Side-chain swaps in a minibinder for a DUF3990 protein

The target is a DUF3990 domain-containing protein from Burkholderiales, possibly a single domain of it. The site considered here spans helices and neighboring loops, with both nonpolar and charged residues.

Target sequence: MYQRLPNWVLGFHGTDEETVDKILNDPRQHLKKSANDHDWLGRGIYFWENDPIRAFNFSKERMKWAKVEGKKPKVIGAIIDLGLCLNLTEQPALAQLKQAHQSIFEDFQSFGVDLPVNAPDGKVWSRNLDCLVIRHLHDLREDADPPLPAYDSVRSPFQEGDCVYEGTEFRLKNHVQIAVINEACIKGYFLPKGVQFT

Starting binder, 78 residues: SREEAKEFLRQLLQLLRRSMYGADPEEIGVIAIIALLQRFPDMTLEEAIELLEEVGEELGIKIFSEEIRFTLYHIVFN

Predicted starting complex, target first:
């Protein structure tokens, strides 16, 4: 494992104009943590890494689903020090994920209870199994003797959407998600400039 | 025995509260009741709900018994 002293990335979060303005005008304000039982990377503040356009389009999609009136989609940028990151592009992180799954599976099995499934109602964005496994991974570290350091963030590629062209594995909505657990890792918020949202 | 069922339920609720936080409280209750009845097949639904309420009170977990009953009946009739 090699050493990286700066581990800073840009993250983008799509929300509404009122929320963006509120956060930019008050340095004590933060985006809210998501804590739904279907949030893929567990509880945290969710960002698209280096992708303000996808963040914007997602906020438009959410507003359309929810039939929101009178709110304008808007993107806020964040400067993020990932800190101790569960980076699911790395083999040691994937091994921890596999172990966490086996552990919670055995626990549920001892009571005769099935694990939840991803996309239980055909909603492809719902990730109830993965959410539970990530939460259990954090619990295993906290419960270790001695306790292991808590992760500050979780990072993973996400494959989503239609094929970019016929026969490809590239998808139109591919991105990297970051869930920030430790809010101190967000070093600042900013308004993206030089980006054309279509 | 009732004490065995109570300990099973206590351990199960502690697991579910920890691993499935954010889930609807009645969903947790339904999972627990189904598991309890499967593990202790001579137990009646009324006995299982009473035990859930008792253990829930001990653990400080709010139990929504009427919503749990409704959801269980929906499962049975679907």
């Amino acid at each position: 494992m090699y050493q990286r002293l700066p581990n800073w990335v840009l993250g983008f979060h799509g929300t509404d104009e009122e929320t963006v303005d509120k956060i930019l005008n008050d340095p004590r304000q933060h985006l809210k943590k998501s804590a739904n039982d279907h949030d893929w990377l567990g509880r945290g503040i969710y960002f698209w890494e280096n992708d303000p356009i996808r963040a914007f389009n997602f906020s438009k999609e959410r507003m359309k689903w929810a039939k929101v009136e009178g709110k304008k989609p808007k993107v806020i940028g964040a400067i993020i020090d990932l800190g101790l990151c569960l980076n699911l592009t790395e083999q040691p992180a994937l091994a921890q994920l596999k172990q966490a799954h086996q552990s919670i599976f055995e626990d549920f099995q001892s009571f005769g209870v099935d694990l939840p499934v991803n996309a239980p109602d055909g909603k492809v964005w719902s990730r109830n199994l993965d959410c539970l496994v990530i939460r259990h991974l954090h619990d295993l570290r906290e419960d270790a003797d001695p306790p292991l350091p808590a992760y500050d963030s979780v990072r993973s590629p996400f494959q989503e959407g239609d094929c970019v062209y016929e026969g490809t594995e590239f998808r139109l909505k591919n991105h990297v998600q970051i869930a920030v657990i430790n809010e101190a890792c967000i070093k600042g918020y900013f308004l993206p400039k030089g980006v054309q949202f279509t | 025995s009732r004490e065995e069922a109570k300990e099973f339920l206590r351990q199960l609720l502690q697991l579910l509260r920890r691993s499935m936080y954010g889930a609807d409280p009645e969903e947790i209750g339904v999972i627990a009741i189904i598991a309890l009845l499967q593990r202790f097949p001579d137990m009646t639904l009324e006995e299982a709900i009473e035990l859930l309420e008792e253990v829930g009170e001990e653990l400080g977990i709010k139990i929504f018994s009427e919503e749990i009953r409704f959801t269980l009946y929906h499962i049975v009739f679907n």

Nothing here was tested at the bench: all structures and effects on binding are model predictions. Every swap is in the binder, and each variant is compared with the parent sequence, the best design up to that point.

What follows from L to H at position 15, M to I at position 20, Y to W at position 21 and A to R at position 23?

Prediction: The variant scores below the starting binder, which remains the parent sequence. Position 15 is in helix 1 and the rest are in the following loop. Neither design docks reliably, so contacts cannot explain the difference.

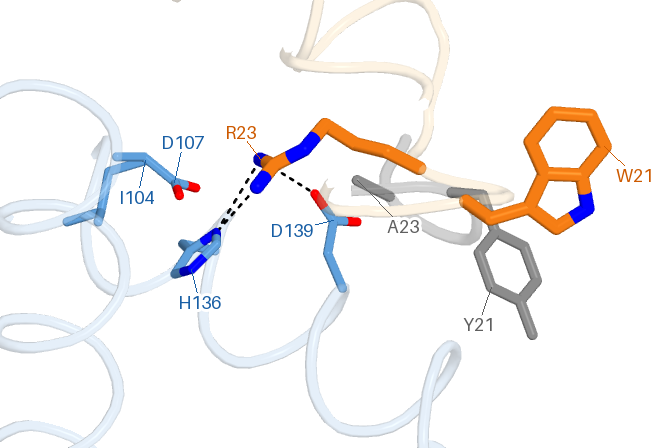
Y to W at position 21 and A to R at position 23 near target I104, D107, H136 and D139, with the old binder overlaid on the new pose (old side chains gray, new orange, target blue). Only one of the repeated predictions is pictured each time, with dashes for its possible hydrogen bonds; the text counts only contacts that most of the models share.

How does the binder respond to S to A at position 19 and E to K at position 27?

Prediction: It is far superior by the score, and both swaps carry forward. A credible pose appears, with A19 in helix 1 against target F108 and K27 in helix 2 forming a salt bridge to target D37. Losing a hydroxyl probably suits the aromatic neighbor, while reversing the charge turns possible repulsion into attraction. Their separate contributions are unknown.

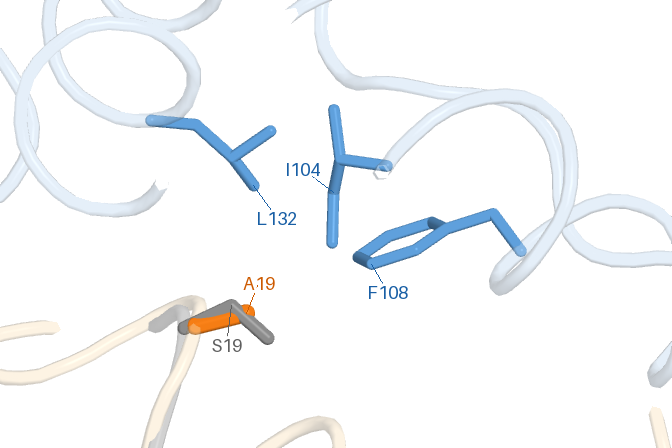
S to A at position 19 beside target I104, F108 and L132.

What about E to Q at position 7 with A to S at position 23?

Prediction: The score is essentially level, and the parent sequence stays. Position 7 in helix 1 has no stable target contact either way. In the loop, S23 keeps alanine's contact with target D37 and adds a hydrogen bond, perhaps only replacing one with water.

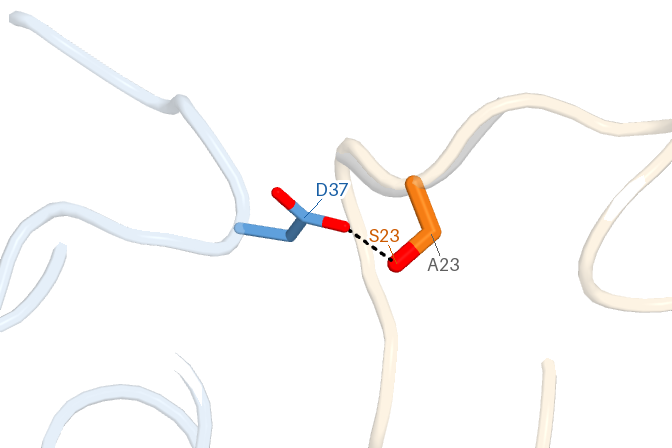
A to S at position 23 beside target D37.

What happens with R to Y at position 18 and A to D at position 19, both in helix 1?

Prediction: The variant falls far below the parent sequence, and its placement becomes uncertain. R18 forms salt bridges with target D139 and D143, which tyrosine cannot replace. Aspartate would also bring a charge to where A19 meets target F108. Either could be costly.

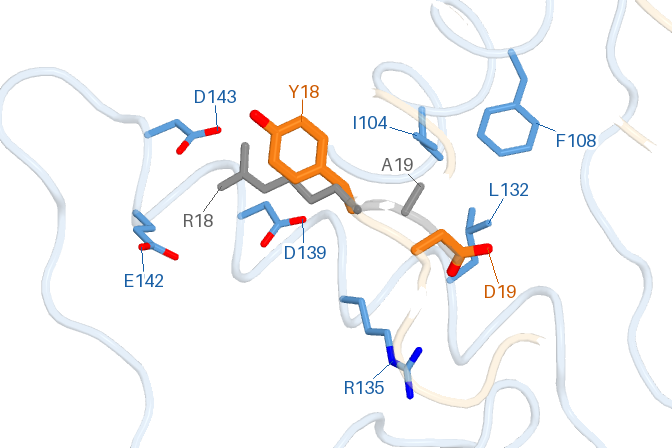
R to Y at position 18 and A to D at position 19, overlaid on the earlier pose near target F108, L132, D139 and D143.

How does F to W at position 8 fare alongside A to S at position 23?

Prediction: The two designs score about equally, so neither swap is kept. W8 in helix 1 rests against target F111 as phenylalanine does, suggesting room for a larger ring. S23 again hydrogen-bonds to target D37 without evident benefit.

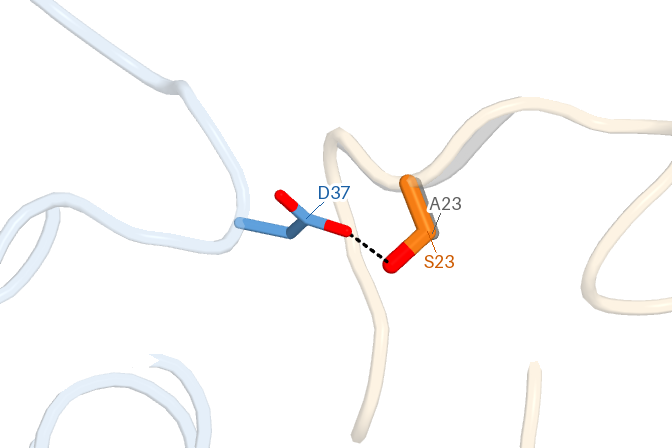
A to S at position 23 with target D37.

What comes of L to F at position 12, K to G at position 27, A to M at position 35 and R to Q at position 39?

Prediction: This variant is far inferior by the score, with no dependable docking. Glycine removes the K27 salt bridge to target D37 and may loosen helix 2. Binder L12 contacts target F111 and V113, and binder A35 grazes them, so larger replacements might crowd that patch. Binder R39 has no lasting contact to lose.

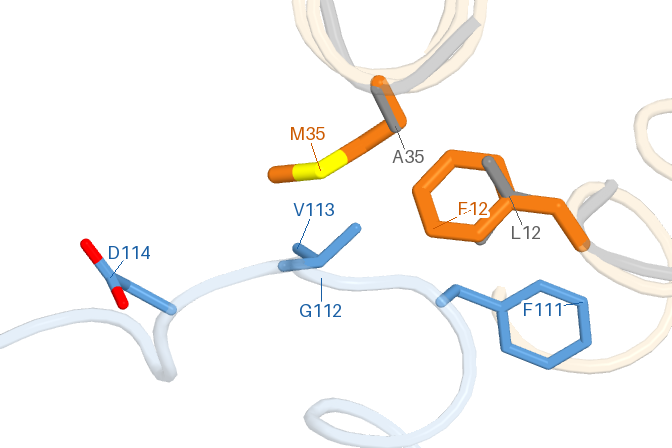
A to M at position 35 and L to F at position 12, overlaid on the earlier pose near target F111 and V113.

Where do L to Y at position 16, R to Y at position 18, A to S at position 23 and R to A at position 39 leave the design?

Prediction: It scores far below the parent sequence and has no settled pose. Tyrosine adds bulk where L16 in helix 1 meets target F108, and the R18 salt bridges are forfeited again. These are likelier causes than the previously tolerated serine or the swap at noncontacting position 39.

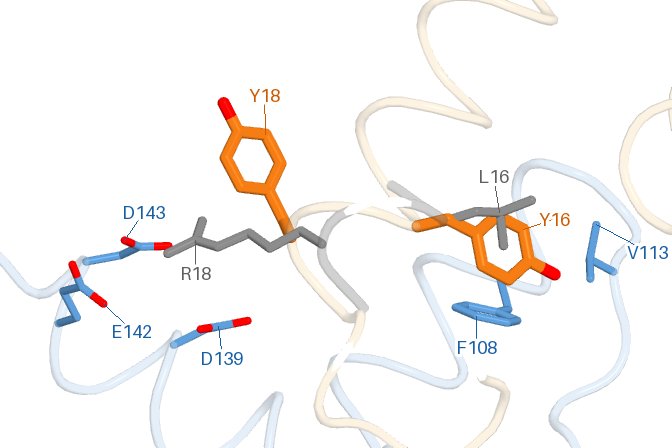
R to Y at position 18 and L to Y at position 16, overlaid on the earlier pose near target F108, V113, D139 and D143.

What is the effect of F to Y at position 8 with Q to N at position 38?

Prediction: The variant is inferior by the score. Y8 retains contact with target F111 and adds a hydrogen bond to its backbone, while the shorter N38 in helix 2 loses glutamine's faint contact with target G112. These small changes do not clearly explain the decline.

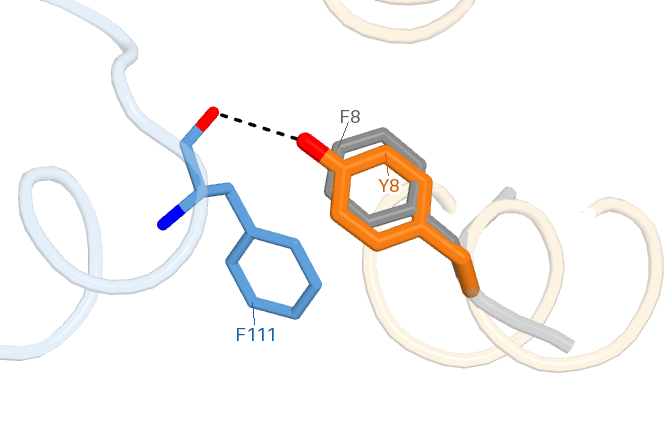
F to Y at position 8 beside target F111.

How do Q to F at position 11 and R to L at position 18 compare with the parent sequence?

Prediction: Together they score far below it, leaving the binding geometry unresolved. Q11 in helix 1 lies against target F111, where a second ring might seem welcome. Leucine, however, cannot pair with target D139 and D143 as R18 does, which could mask any benefit.

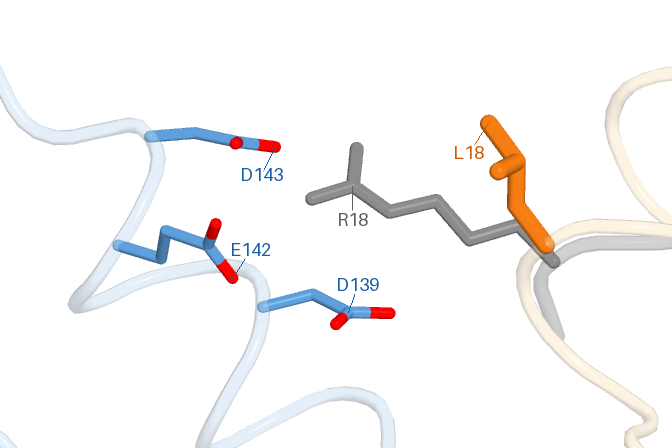
R to L at position 18, overlaid on the earlier pose near target D139, E142 and D143.

What results from L to I at position 12 and Q to Y at position 38?

Prediction: The design is much inferior by the score and cannot be placed with confidence. Isoleucine branches closer to the backbone and may fit target F111 and V113 less well than leucine. Tyrosine's bulk, where Q38 only brushes target G112, could also be responsible.

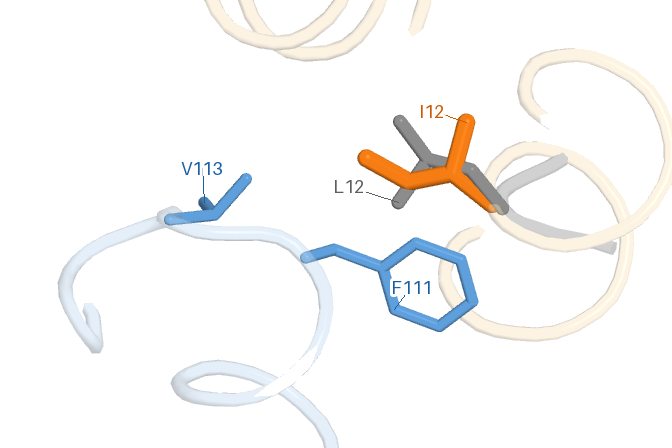
L to I at position 12 beside target F111 and V113.

What happens with Y to A at position 21 and Q to K at position 38?

Prediction: The variant scores above the parent sequence and replaces it. Binder Y21 in the loop contacts target A35 and R135, with a backbone hydrogen bond to R135; alanine keeps just a light touch on R135. Meanwhile, K38 gains a hydrogen bond to the backbone of target G112. That bond may help, or the ring may have been awkward to accommodate.

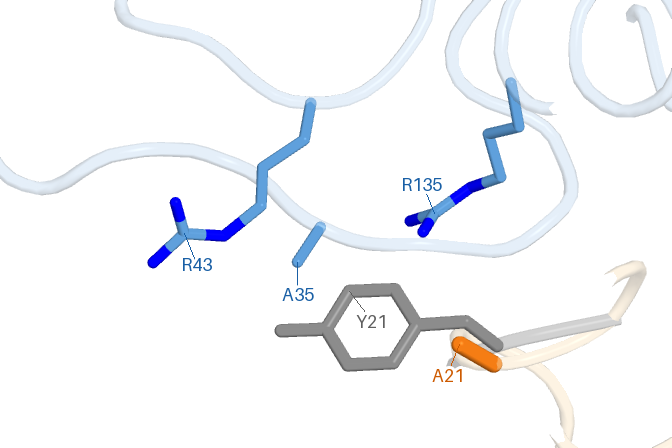
Y to A at position 21 near target A35, R43 and R135.

What do L to F at position 16 and K to A at position 38 bring?

Prediction: They put the variant far below the parent sequence. F16 reaches target V113 as well as F108, and binder A21 gains a backbone hydrogen bond to target R135. Yet A38 loses the bond to target G112, and the K27 salt bridge to target D37 disappears. The larger ring may shift the binder at the expense of these polar contacts.

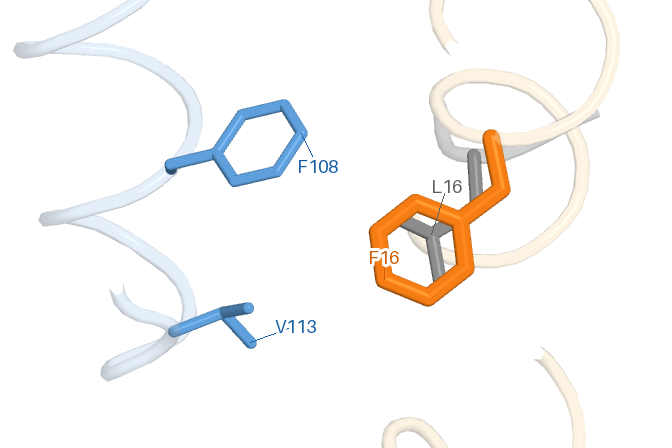
L to F at position 16 beside target F108 and V113.

How does the design fare with F to V at position 8 and L to Y at position 12?

Prediction: It is far inferior by the score, and no trustworthy pose emerges. Both original residues lie against target F111. Valine offers less surface and tyrosine needs more room, so the pair probably spoils the fit around that ring.

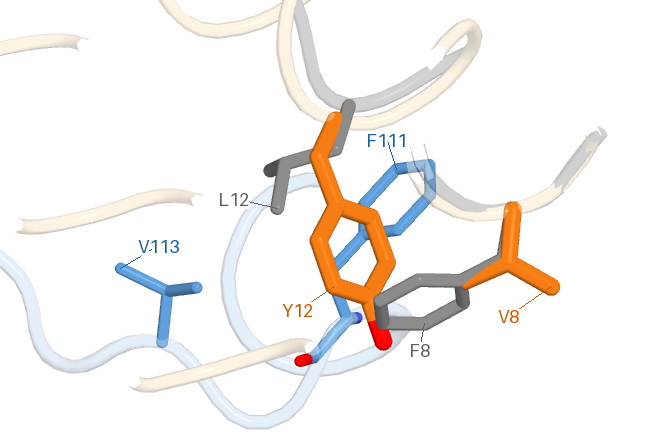
L to Y at position 12 and F to V at position 8, overlaid on the earlier pose near target F111 and V113.

What about F to T at position 8 with A to V at position 19?

Prediction: This pair scores far below the parent sequence. T8 still meets target F111, V19 extends beyond target F108 to I104, L132 and H136, and A21 gains a backbone hydrogen bond to target R135. However, binder R18 loses its bridge to target D143, and binder M20 leaves target F108. Valine may wedge the surfaces apart, though losing the ring at position 8 could also matter.

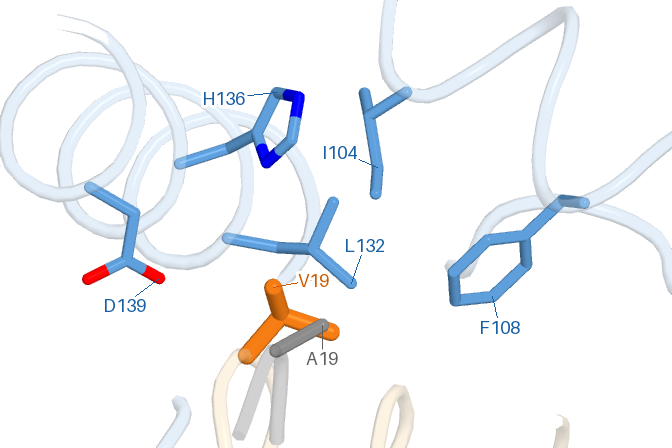
A to V at position 19 among target I104, F108, L132 and H136.

What follows from F to L at position 8 and R to V at position 18?

Prediction: The variant is markedly inferior by the score, with uncertain docking. In this parent sequence, R18 bridges target D139, E142 and D143, an acidic cluster that valine cannot complement. Leucine also removes the aromatic partner of target F111.

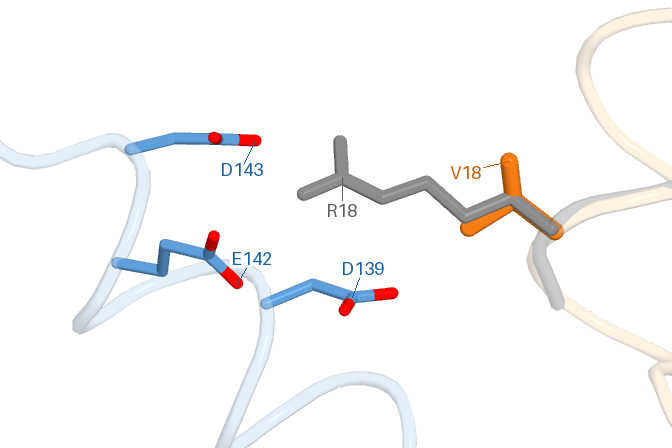
R to V at position 18 near target D139, E142 and D143.

How do L to N at position 12 and A to V at position 23 affect the design?

Prediction: It drops far below the parent sequence and lacks a reliable pose. Asparagine puts a polar amide where leucine covers target F111, and valine may crowd the spot where A23 meets target D37.

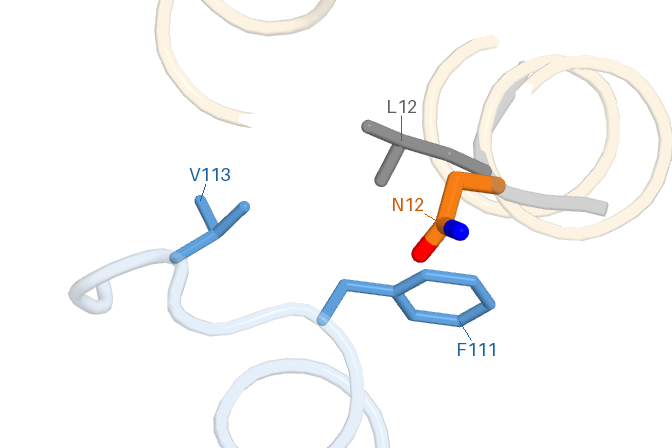
L to N at position 12, overlaid on the earlier pose near target F111 and V113.

What comes of F to W at position 8, Q to D at position 11, F to D at position 64 and L to V at position 72?

Prediction: The variant is superior by the score, and all four swaps carry forward. W8 and D11 preserve their predecessors' contacts with target F111, while binder M20 leaves target F108. Position 64 in a loop and position 72 in helix 4 have no steady target contact before or after. The contacts do not explain the gain, and W8 appeared earlier without one.

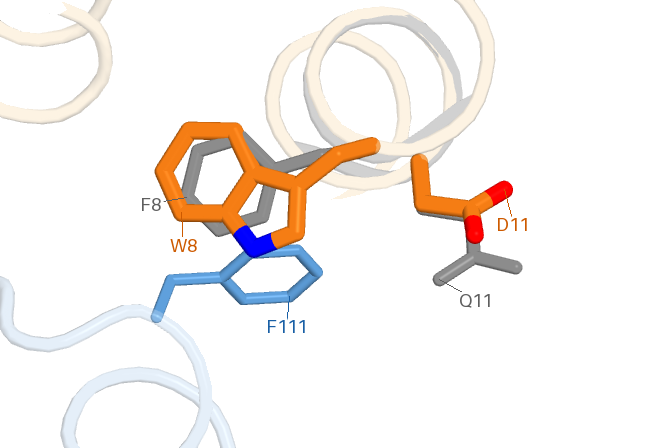
F to W at position 8 and Q to D at position 11 beside target F111.

What happens with A to S at position 23 and I to L at position 28?

Prediction: The score is about even, and the parent sequence stays. S23 adds its hydrogen bond to target D37, and binder M20 returns to target F108, with no net advantage. Position 28 in helix 2 makes no persistent target contact with either side chain.

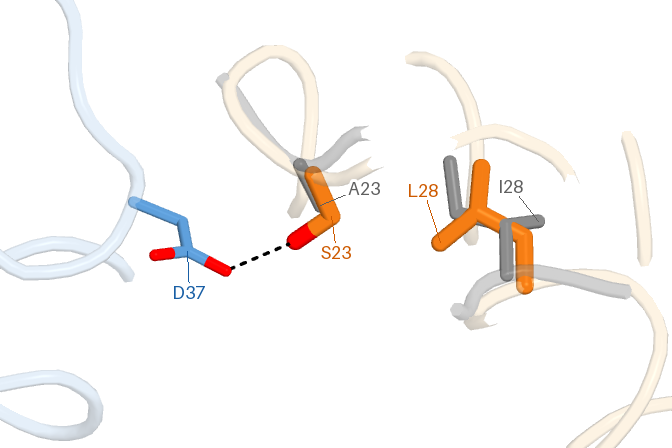
A to S at position 23 and I to L at position 28, with target D37.

The best design carries W8, D11, A19, A21, K27, K38, D64 and V72. It scores far above the start and has a confidently predicted interface.

Final sequence: SREEAKEWLRDLLQLLRRAMAGADPEKIGVIAIIALLKRFPDMTLEEAIELLEEVGEELGIKIDSEEIRFTVYHIVFN

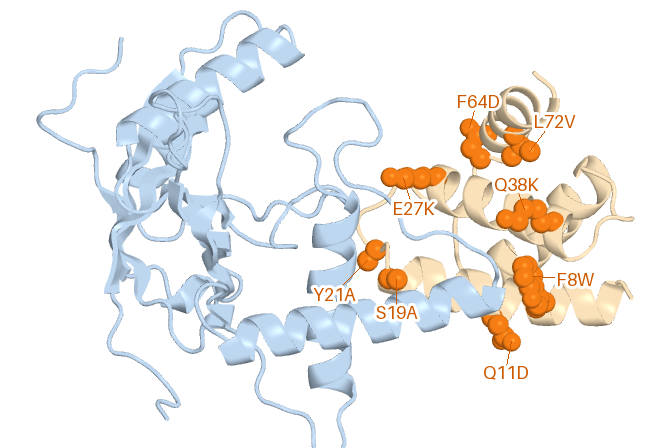
The whole final complex, with the target pale blue, the binder pale orange and side chains that differ from the start as orange spheres.

The predictions favor a binder whose first helix covers the target's F108 and F111. That means phenylalanine or tryptophan at position 8, leucines at 12, 15 and 16, and a small alanine at 19 against target F108 and L132. Position 11 accommodates glutamine or aspartate. They also favor positive charges facing the target's acids: R18 toward D139 and D143, and K27 toward D37. Alanine and serine serve about equally at position 23. Lysine at 38 accompanies a gain, although its hydrogen bond is not among the final design's contacts.

The predictions disfavor variants that replace R18 or L12, enlarge L16, put aspartate or valine at 19, or remove the ring at 8. Since swaps always came in groups, these preferences are inferences, and extra contacts alone do not ensure better predicted binding.